Nanobody designs against a Mutator family transposase

The binder covered a surface of the Mutator family transposase from Candidatus Venteria ishoeyi where helices lay beside strands and a short loop, mixing charged side chains with nonpolar patches. The structures were computational predictions, and every outcome came from evaluating their interfaces rather than from measurement.

Target sequence, possibly one domain of the protein: MPSSSTSSKEFARRLDSHPALKARMESILNLVEGVGNDVKKADEAERQAIEELRRMGNEVLTDWASQRLVRSEEELRVSQPKVQRSGEKKFYWHTTFGKIAIVEPVFRQPGKCFRPF

Starting nanobody: QVQLQESGGGLVQAGGSLRLSCAASGSISSIIATDWDRQAPGKQRELVATIIINGVTLYADSVKGRFTISRDNAKNTVYLQMNSLKPEDTAVYYCNAHTFGWDSPPTSYWGQGTQVTVSS

Here is the predicted structure of the unmutated complex.
Amino acid sequence: MPSSSTSSKEFARRLDSHPALKARMESILNLVEGVGNDVKKADEAERQAIEELRRMGNEVLTDWASQRLVRSEEELRVSQPKVQRSGEKKFYWHTTFGKIAIVEPVFRQPGKCFRPF
Amino acid sequence: QVQLQESGGGLVQAGGSLRLSCAASGSISSIIATDWDRQAPGKQRELVATIIINGVTLYADSVKGRFTISRDNAKNTVYLQMNSLKPEDTAVYYCNAHTFGWDSPPTSYWGQGTQVTVSS
Repeated sequence: MPSSSTSSKEFARRLDSHPALKARMESILNLVEGVGNDVKKADEAERQAIEELRRMGNEVLTDWASQRLVRSEEELRVSQPKVQRSGEKKFYWHTTFGKIAIVEPVFRQPGKCFRPF
Repeated sequence: QVQLQESGGGLVQAGGSLRLSCAASGSISSIIATDWDRQAPGKQRELVATIIINGVTLYADSVKGRFTISRDNAKNTVYLQMNSLKPEDTAVYYCNAHTFGWDSPPTSYWGQGTQVTVSS
């Protein structure tokens, strides 16, 4: 089995689980290749590339936070098996890539409240 | 600049259903979260539901299991499906979009609201 063929299929599978990032990657490639928008001036190309990278950073941090929350919930469930999920709350994280919206689970057991972050 | 247009409100009997729509226009690619809020006369505005950029959702306890927020990216529209409506759901419902905030402009935008009235 060729390892490069398997590696390419694995990369595609990983991107499919991050649809915002996949769409962002396609948008960036379209900019490079001139698909749908023929950018002819260098300063305009630079401006559009900066905007794409800023959007990508926002999407990266959003997906990273979501994955970190899943891992933290799994860790808590193992270390504190009597803890129950009691809801969610939304907050905003202000980053270099702008405002990130995060939905965080809230956990409790009688007399305690636990949050993954 | 983001503009939001709510629709789908009206008068319905208890136990009934409505679907609210929030159509977005303008700089819609900057939106990172969309909320449905509601405000009953003489009460403070409260968060009903949220959908964020990666599709994760949140609901107020009072509406869990009855309301569903969803997004249609092709139509740039966020929906609130409201089932098993109760008289206490009577309020003006507002759509609120939050954006990146990379530049100094406002980072959230509101629609004008749509009235939902649930009769017993």

Residues are numbered sequentially along each chain, not by an antibody scheme. At the start, the binder's CDR1 and CDR3 loops reached the target's helical Arg55 and the strand residues Tyr92 and Lys99. CDR2 stretched from the target's Thr62 and Ser66 across to Lys90 and Val103. All changes were made in the binder, each time on the running best.

1. Ser30Asp in CDR1 and Tyr59Gln in CDR2 gave a predicted gain over the starting design. Ser30 had only grazed the target's Arg55, whereas the negatively charged Asp30 formed a salt bridge with it. The binder's Ser29 traded its hydrogen bonds to that arginine for packing, and Gln59 merely brushed the target's Glu88. The salt bridge seemed the likelier contributor, and both changes were carried forward.

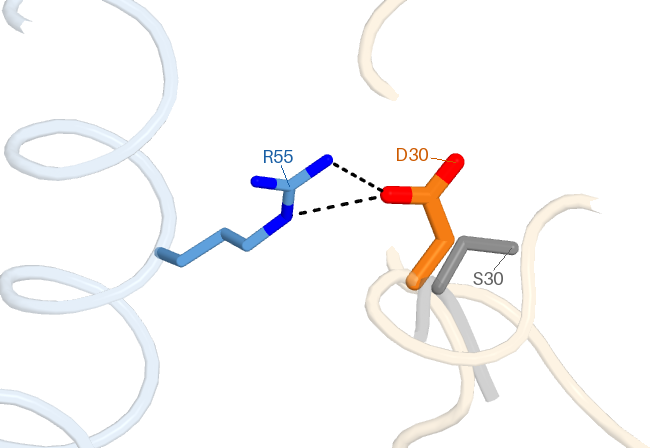
Ser30Asp beside the target's Arg55, with the old side chain in gray, the new one in orange and target residues in blue. In every panel, a dashed line is a polar contact in that particular model; the text counts only contacts that most of the models share.

2. Ser29Asn and Asp35Leu, both in CDR1, caused a large predicted loss and were dropped. No reliable pose emerged. Ser29 had packed against the target's Arg55, and Asp35 had formed a salt bridge with its Lys90. Leucine cannot pair with a charge, so leaving that lysine without its partner was a plausible cause.

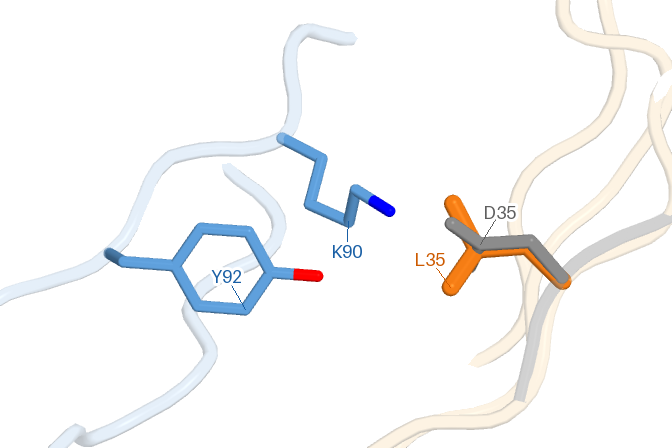
Asp35Leu laid onto the earlier design's pose, with the target's Lys90 and Tyr92.

3. With Asp30Glu and Thr50Trp, the modelled interaction got weaker, and neither was kept. In CDR2, Thr50 had packed only on the target's Lys90, while Trp50 also reached Tyr92, Ala101, Ile102 and Val103. The longer Glu30, however, lost the Arg55 salt bridge and sat near the target's Glu51. Repulsion between these like charges may have outweighed the added packing.

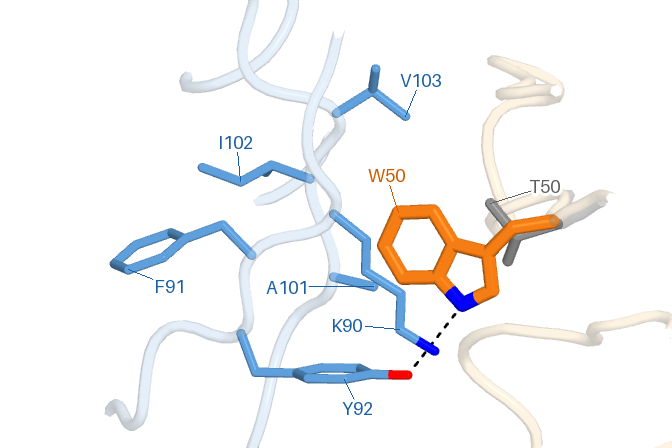
Thr50Trp among the target's Lys90, Tyr92, Ala101, Ile102 and Val103.

4. Asp35Gly, Thr50Arg, Ile52Arg and Thr99Pro brought a large predicted loss, so the running best stood. The complex could not be modelled with confidence. The binder had given up its salt bridge to the target's Lys90 and put arginines where Thr50 had packed on that lysine and Ile52 on Ala101. Positive charge probably suited neither site, though the CDR3 proline could also have distorted its loop.

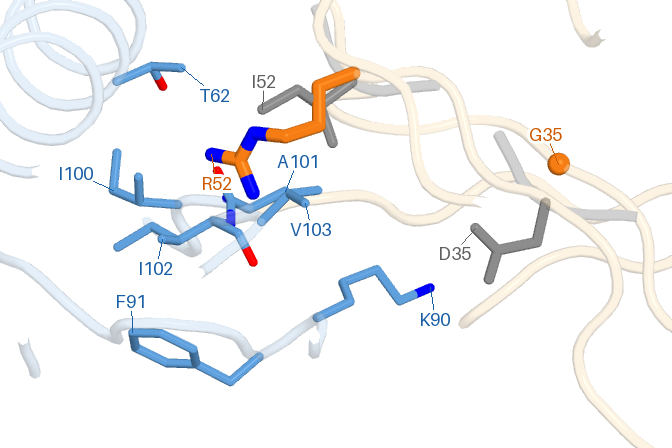
Ile52Arg and Asp35Gly laid onto the earlier design's pose, near the target's Lys90, Ala101 and Val103.

5. Asp30Ser, Leu58Phe, Gln59Tyr and His98Asp weakened the modelled interaction and were set aside. In CDR3, Asp98 kept the histidine's contacts with the target's Tyr92 and added salt bridges to Lys90 and Lys99. But Ser30 gave up the Arg55 bridge, and Phe58 in CDR2 lacked the leucine's packing on the target's Lys89. The new charge pairs apparently did not make up for what was lost.

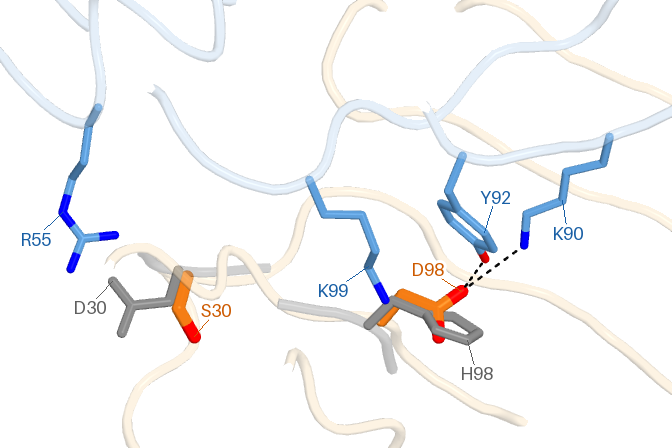
His98Asp and Asp30Ser with the target's Arg55, Lys90, Tyr92 and Lys99.

6. After Ile32Leu and Leu58Tyr, the modelled interaction was much weaker, and both were discarded. Ile32 in CDR1 had packed on the target's Tyr92, Lys99, Ile100 and Ala101, but leucine retained only Lys99 and Ala101. Tyr58 lost contact with the target's Lys89. Both new side chains could still pack, which suggested that shape mattered as well as hydrophobicity.

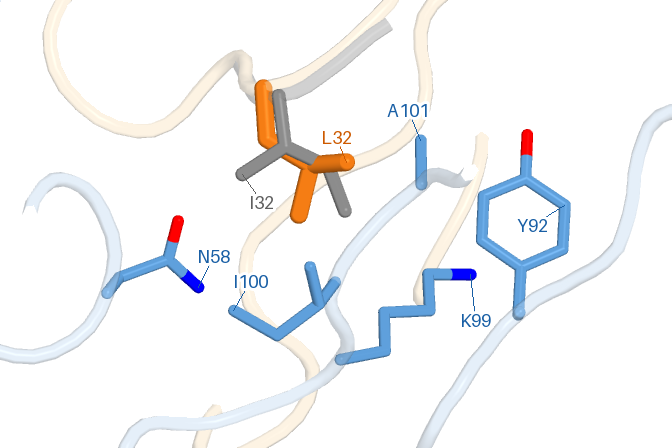
Ile32Leu against the target's Tyr92, Lys99, Ile100 and Ala101.

7. Ile32Arg, Ala33Ser, Val56Ser and Leu58Met produced a large predicted loss and went no further. The pose was too uncertain to show contacts. Arginine replaced an isoleucine that had rested on the target's Tyr92 and Lys99, and serine replaced a valine that had covered its Val103. Making these packing positions charged or polar may have undermined the fit.

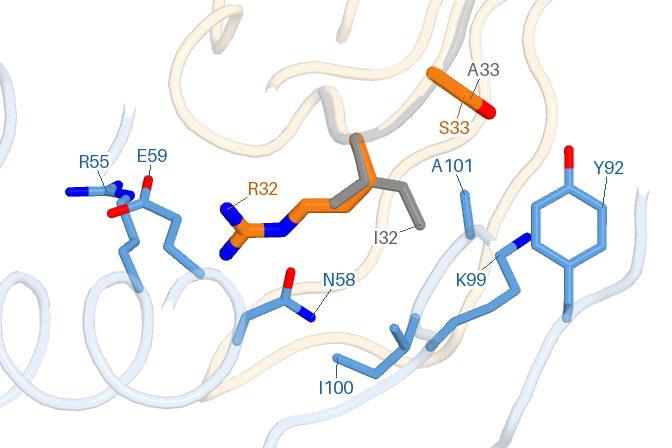
Ile32Arg and Ala33Ser laid onto the earlier design's pose, near the target's Tyr92, Lys99 and Ala101.

8. Asp35Glu with Phe100Gln led to a predicted loss, leaving the running best in place. Glu35 preserved the salt bridge to the target's Lys90. In CDR3, Gln100 hydrogen-bonded to the target's Asn58 but lost the phenylalanine's packing on Arg55 and its backbone hydrogen bond with Lys99. The binder's Thr107 also lost its bonds to that lysine. An aromatic ring may have anchored this loop better than a flexible amide.

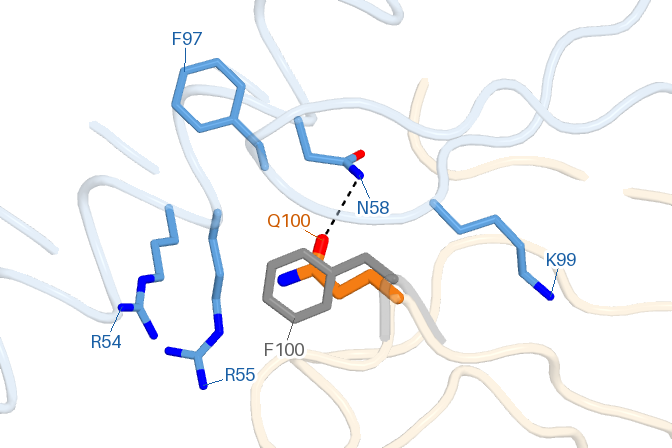
Phe100Gln near the target's Arg55, Asn58 and Lys99.

9. The modelled interaction got weaker with Asp30Ser, Ile53Ser, Val56Thr and Gln59Tyr, and none was retained. The salt bridge to the target's Arg55 disappeared again. In CDR2, Ile53 had packed on the target's helical Glu59 and Thr62, where the small serine made no lasting contact. Thr56 still packed on the target's Val103, pointing to positions 30 and 53 as likelier causes.

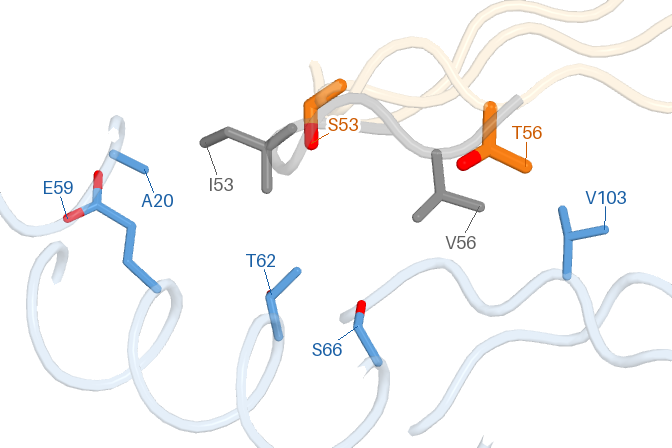
Ile53Ser and Val56Thr with the target's Glu59, Thr62 and Val103.

10. Ser29Trp, Phe100Trp, Gly101Lys and Pro105Glu made the modelled interaction stronger, and this design became the running best. Trp100 packed on the target's Arg54 and Gly98 instead of Arg55, keeping the backbone bond with Lys99. The binder's Trp102 shifted from the target's Arg54 and Phe97 to His94, Gly98 and Lys99. Trp29 packed on Arg55 as serine had, Lys101 made only a glancing contact, and Glu105 made no stable one. A better seating of CDR3 may have explained the result, though no change was isolated.

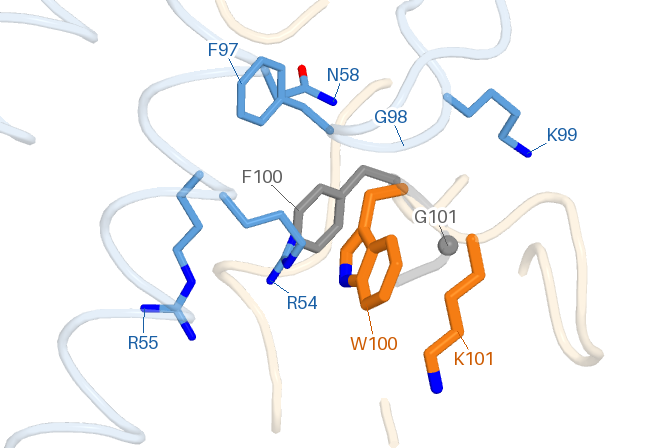
Phe100Trp and Gly101Lys beside the target's Arg54, Arg55, Gly98 and Lys99.

11. Ala33Trp and Thr107Asp yielded a predicted gain, and both joined the running best. Ala33 in CDR1 had scarcely reached the target's Tyr92 and Ala101, but tryptophan packed on both and on Lys99, plausibly filling spare room over the strands. Asp107 lost the threonine's backbone hydrogen bond to Lys99. In this model, the binder's Trp100 also packed on the target's Arg55 and Asn58, Glu105 formed a salt bridge with Lys99, and Thr50 hydrogen-bonded to Lys90.

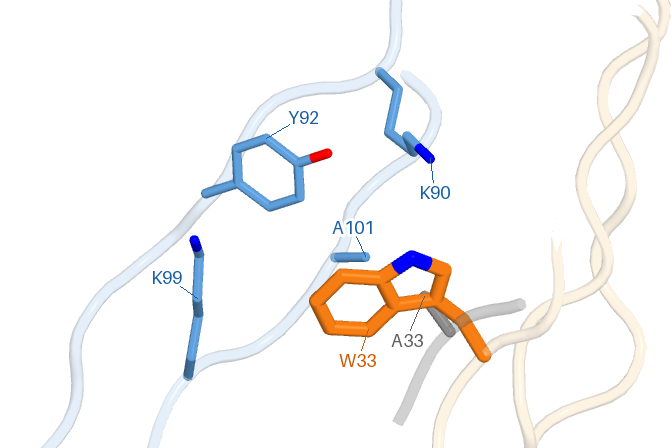
Ala33Trp with the target's Lys90, Tyr92, Lys99 and Ala101.

12. A large predicted loss followed Trp29Asp and Trp33Tyr, which were rejected. No dependable pose was found. Trp29 had only skimmed the target's Arg24 and Arg55, whereas Trp33 had packed on its Tyr92, Lys99 and Ala101. The smaller, hydroxyl-bearing tyrosine may have fitted poorly, but size alone was no explanation, since alanine had served there earlier.

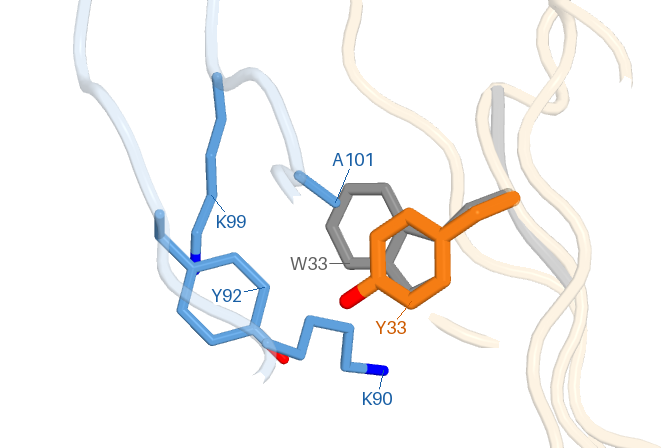
Trp33Tyr laid onto the earlier design's pose, with the target's Tyr92, Lys99 and Ala101.

13. Thr57Asp and Leu58Lys, both in CDR2, weakened the modelled interaction and were not kept. Lys58 still packed on the target's Glu88, Lys89 and Val103, but lost Lys90 and formed no salt bridge. Asp57, like the threonine, only brushed Glu88 and Val103. Each new charge lay near a like charge on the target, which may have been unfavorable.

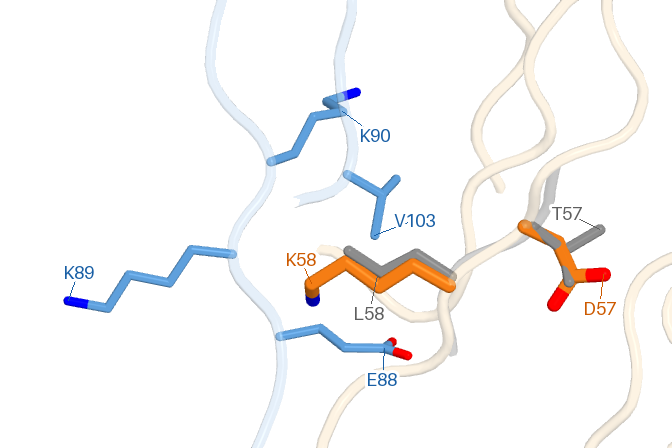
Leu58Lys and Thr57Asp beside the target's Glu88, Lys89, Lys90 and Val103.

14. Asp35Glu, Ile53Val, Thr57Asn and Lys101His resulted in a predicted loss, and the running best remained. Glu35 again held the target's Lys90, but the binder's Thr50 lost its hydrogen bond to that lysine. The shorter Val53 no longer packed on the target's Glu59, and the binder's Leu58 lost Glu88 and Lys89. Positions 57 and 101 stayed marginal, so the cost probably lay in a generally looser CDR2.

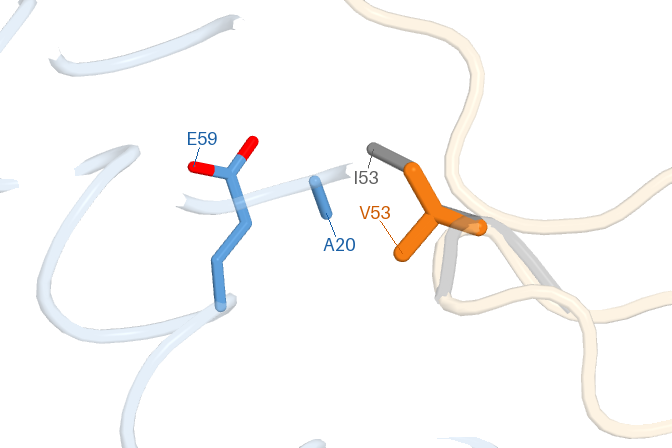
Ile53Val near the target's Ala20 and Glu59.

15. With Leu58Tyr and Pro106Glu, the modelled interaction became much weaker, and both were dropped. Tyr58 kept the target's Lys90 and Val103 but lost Glu88 and Lys89. In CDR3, Glu106 gained a salt bridge to the target's Lys99 while the neighboring Glu105 lost its own, so the bridge had merely moved. The binder's Trp102 also lost its backbone hydrogen bond with the target's Gly98, hinting that the rigid proline had held the loop in shape.

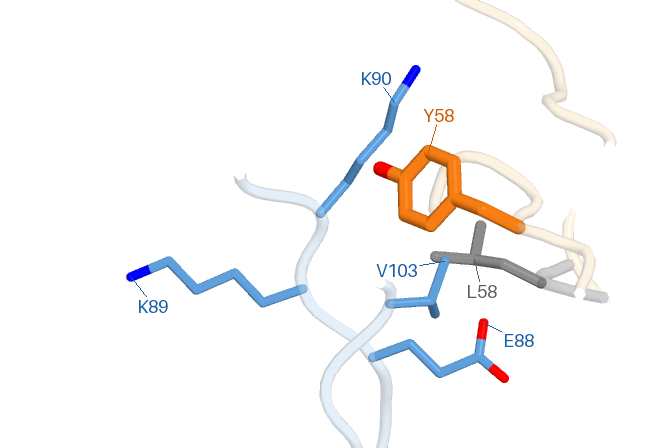
Leu58Tyr against the target's Glu88, Lys89, Lys90 and Val103.

16. Ile32Thr, Thr50Ile, Ile53Leu and Lys101Leu gave a large predicted loss and were abandoned. The binder could not be placed reliably. Ile50 lacked the hydroxyl that had bonded to the target's Lys90, and Leu53 reshaped a side chain that had packed on its Glu59. Positions 32 and 101 had been touching only lightly, and the earlier contacts did not single out a cause.

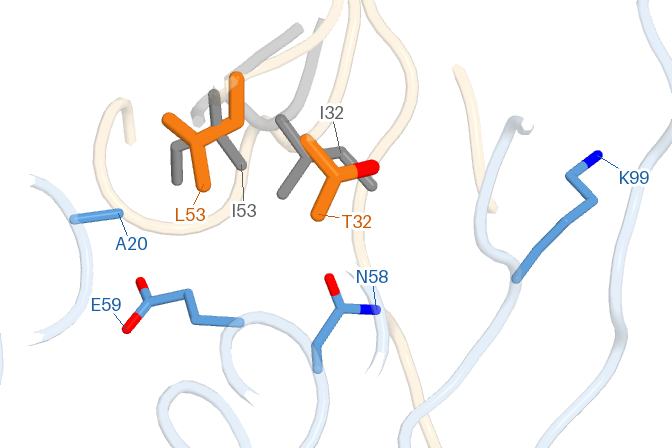
Ile53Leu and Ile32Thr with the target's Ala20, Asn58, Glu59 and Lys99.

17. Ile53Ser and Pro106Thr left the modelled interaction much weaker, so neither was carried forward. Ser53 lost the packing on the target's Glu59. Thr106 still packed on the target's Lys99, yet the binder's Glu105 salt bridge and Trp102 backbone bond vanished, just as in design 15. That repetition supported the inference that Pro106 positioned its neighbors.

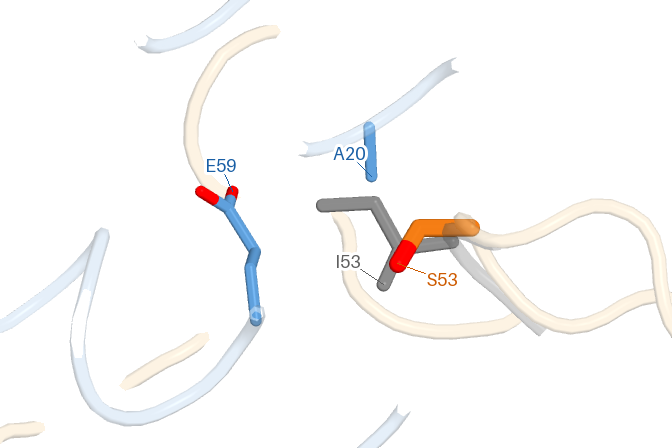
Ile53Ser near the target's Ala20 and Glu59.

18. Ile28Thr, Trp33Ala, Trp100Phe and Glu105Gly brought a large predicted loss and were not adopted. Ala33 barely reached the target's Ala101, and Gly105 gave up the salt bridge to Lys99. Phe100 packed on the target's Gly98 and Lys99, losing the tryptophan's contacts with Arg54, Arg55 and Asn58 and its hydrogen bond to the Phe97 backbone. Position 28 had no steady contact either way, so the other changes probably shared the cost.

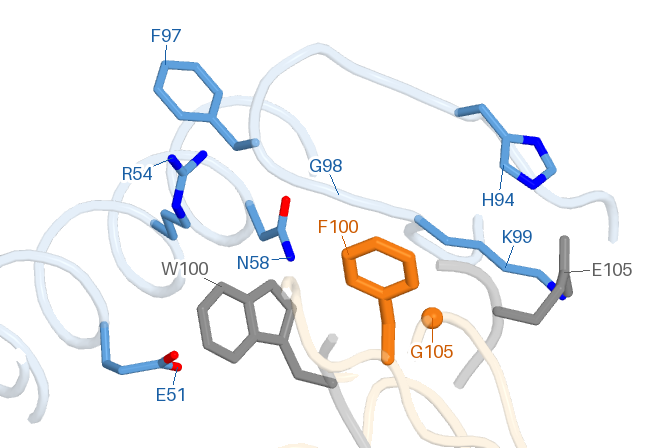
Trp100Phe and Glu105Gly with the target's Arg54, Asn58, Phe97, Gly98 and Lys99.

Design 11 was the best overall, with a confidently modelled interface and a large predicted gain over the start. It carried Ser29Trp, Ser30Asp, Ala33Trp, Tyr59Gln, Phe100Trp, Gly101Lys, Pro105Glu and Thr107Asp.

Final sequence: QVQLQESGGGLVQAGGSLRLSCAASGSIWDIIWTDWDRQAPGKQRELVATIIINGVTLQADSVKGRFTISRDNAKNTVYLQMNSLKPEDTAVYYCNAHTWKWDSEPDSYWGQGTQVTVSS

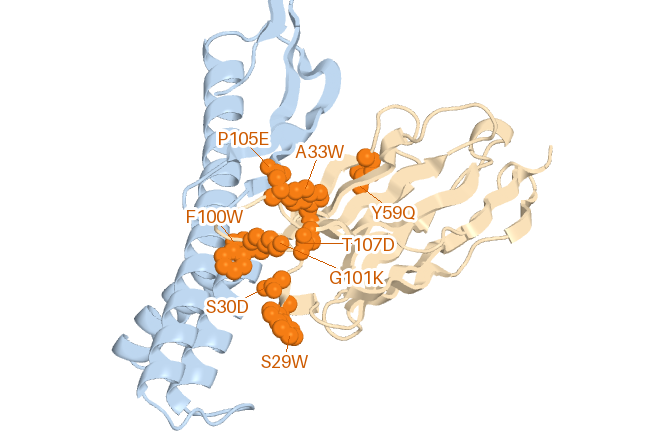
The whole final complex, with the target in pale blue, the binder in pale orange and side chains that differ from the start as orange spheres.

Because changes always came in groups, individual roles remained inferences. The predictions favored acidic binder residues facing the target's positive charges: Asp30 at Arg55, Asp35 at Lys90 and Glu105 at Lys99. They also favored large aromatic side chains, with Trp33 over the target's Tyr92, Lys99 and Ala101, Trp100 against Arg54, Arg55 and Asn58, and Trp102 beside Arg54 and Gly98, probably steadied by Pro106.

In CDR2, the predictions favored keeping branched nonpolar side chains: Ile52, Val56 and Leu58 around the target's Val103, and Ile53 against its helix. Polar contacts completed the modelled interface, from the binder's Thr50 to Lys90, Asn54 to Asp63 and Ser66, and framework Lys64 to Glu88.

The predictions argued against removing the charge at binder positions 30 or 35 or lengthening either aspartate, shrinking Ile53, and replacing Ile32 or Pro106. They also disfavored an aromatic ring at position 58 and added positive charge beside the target's Lys90.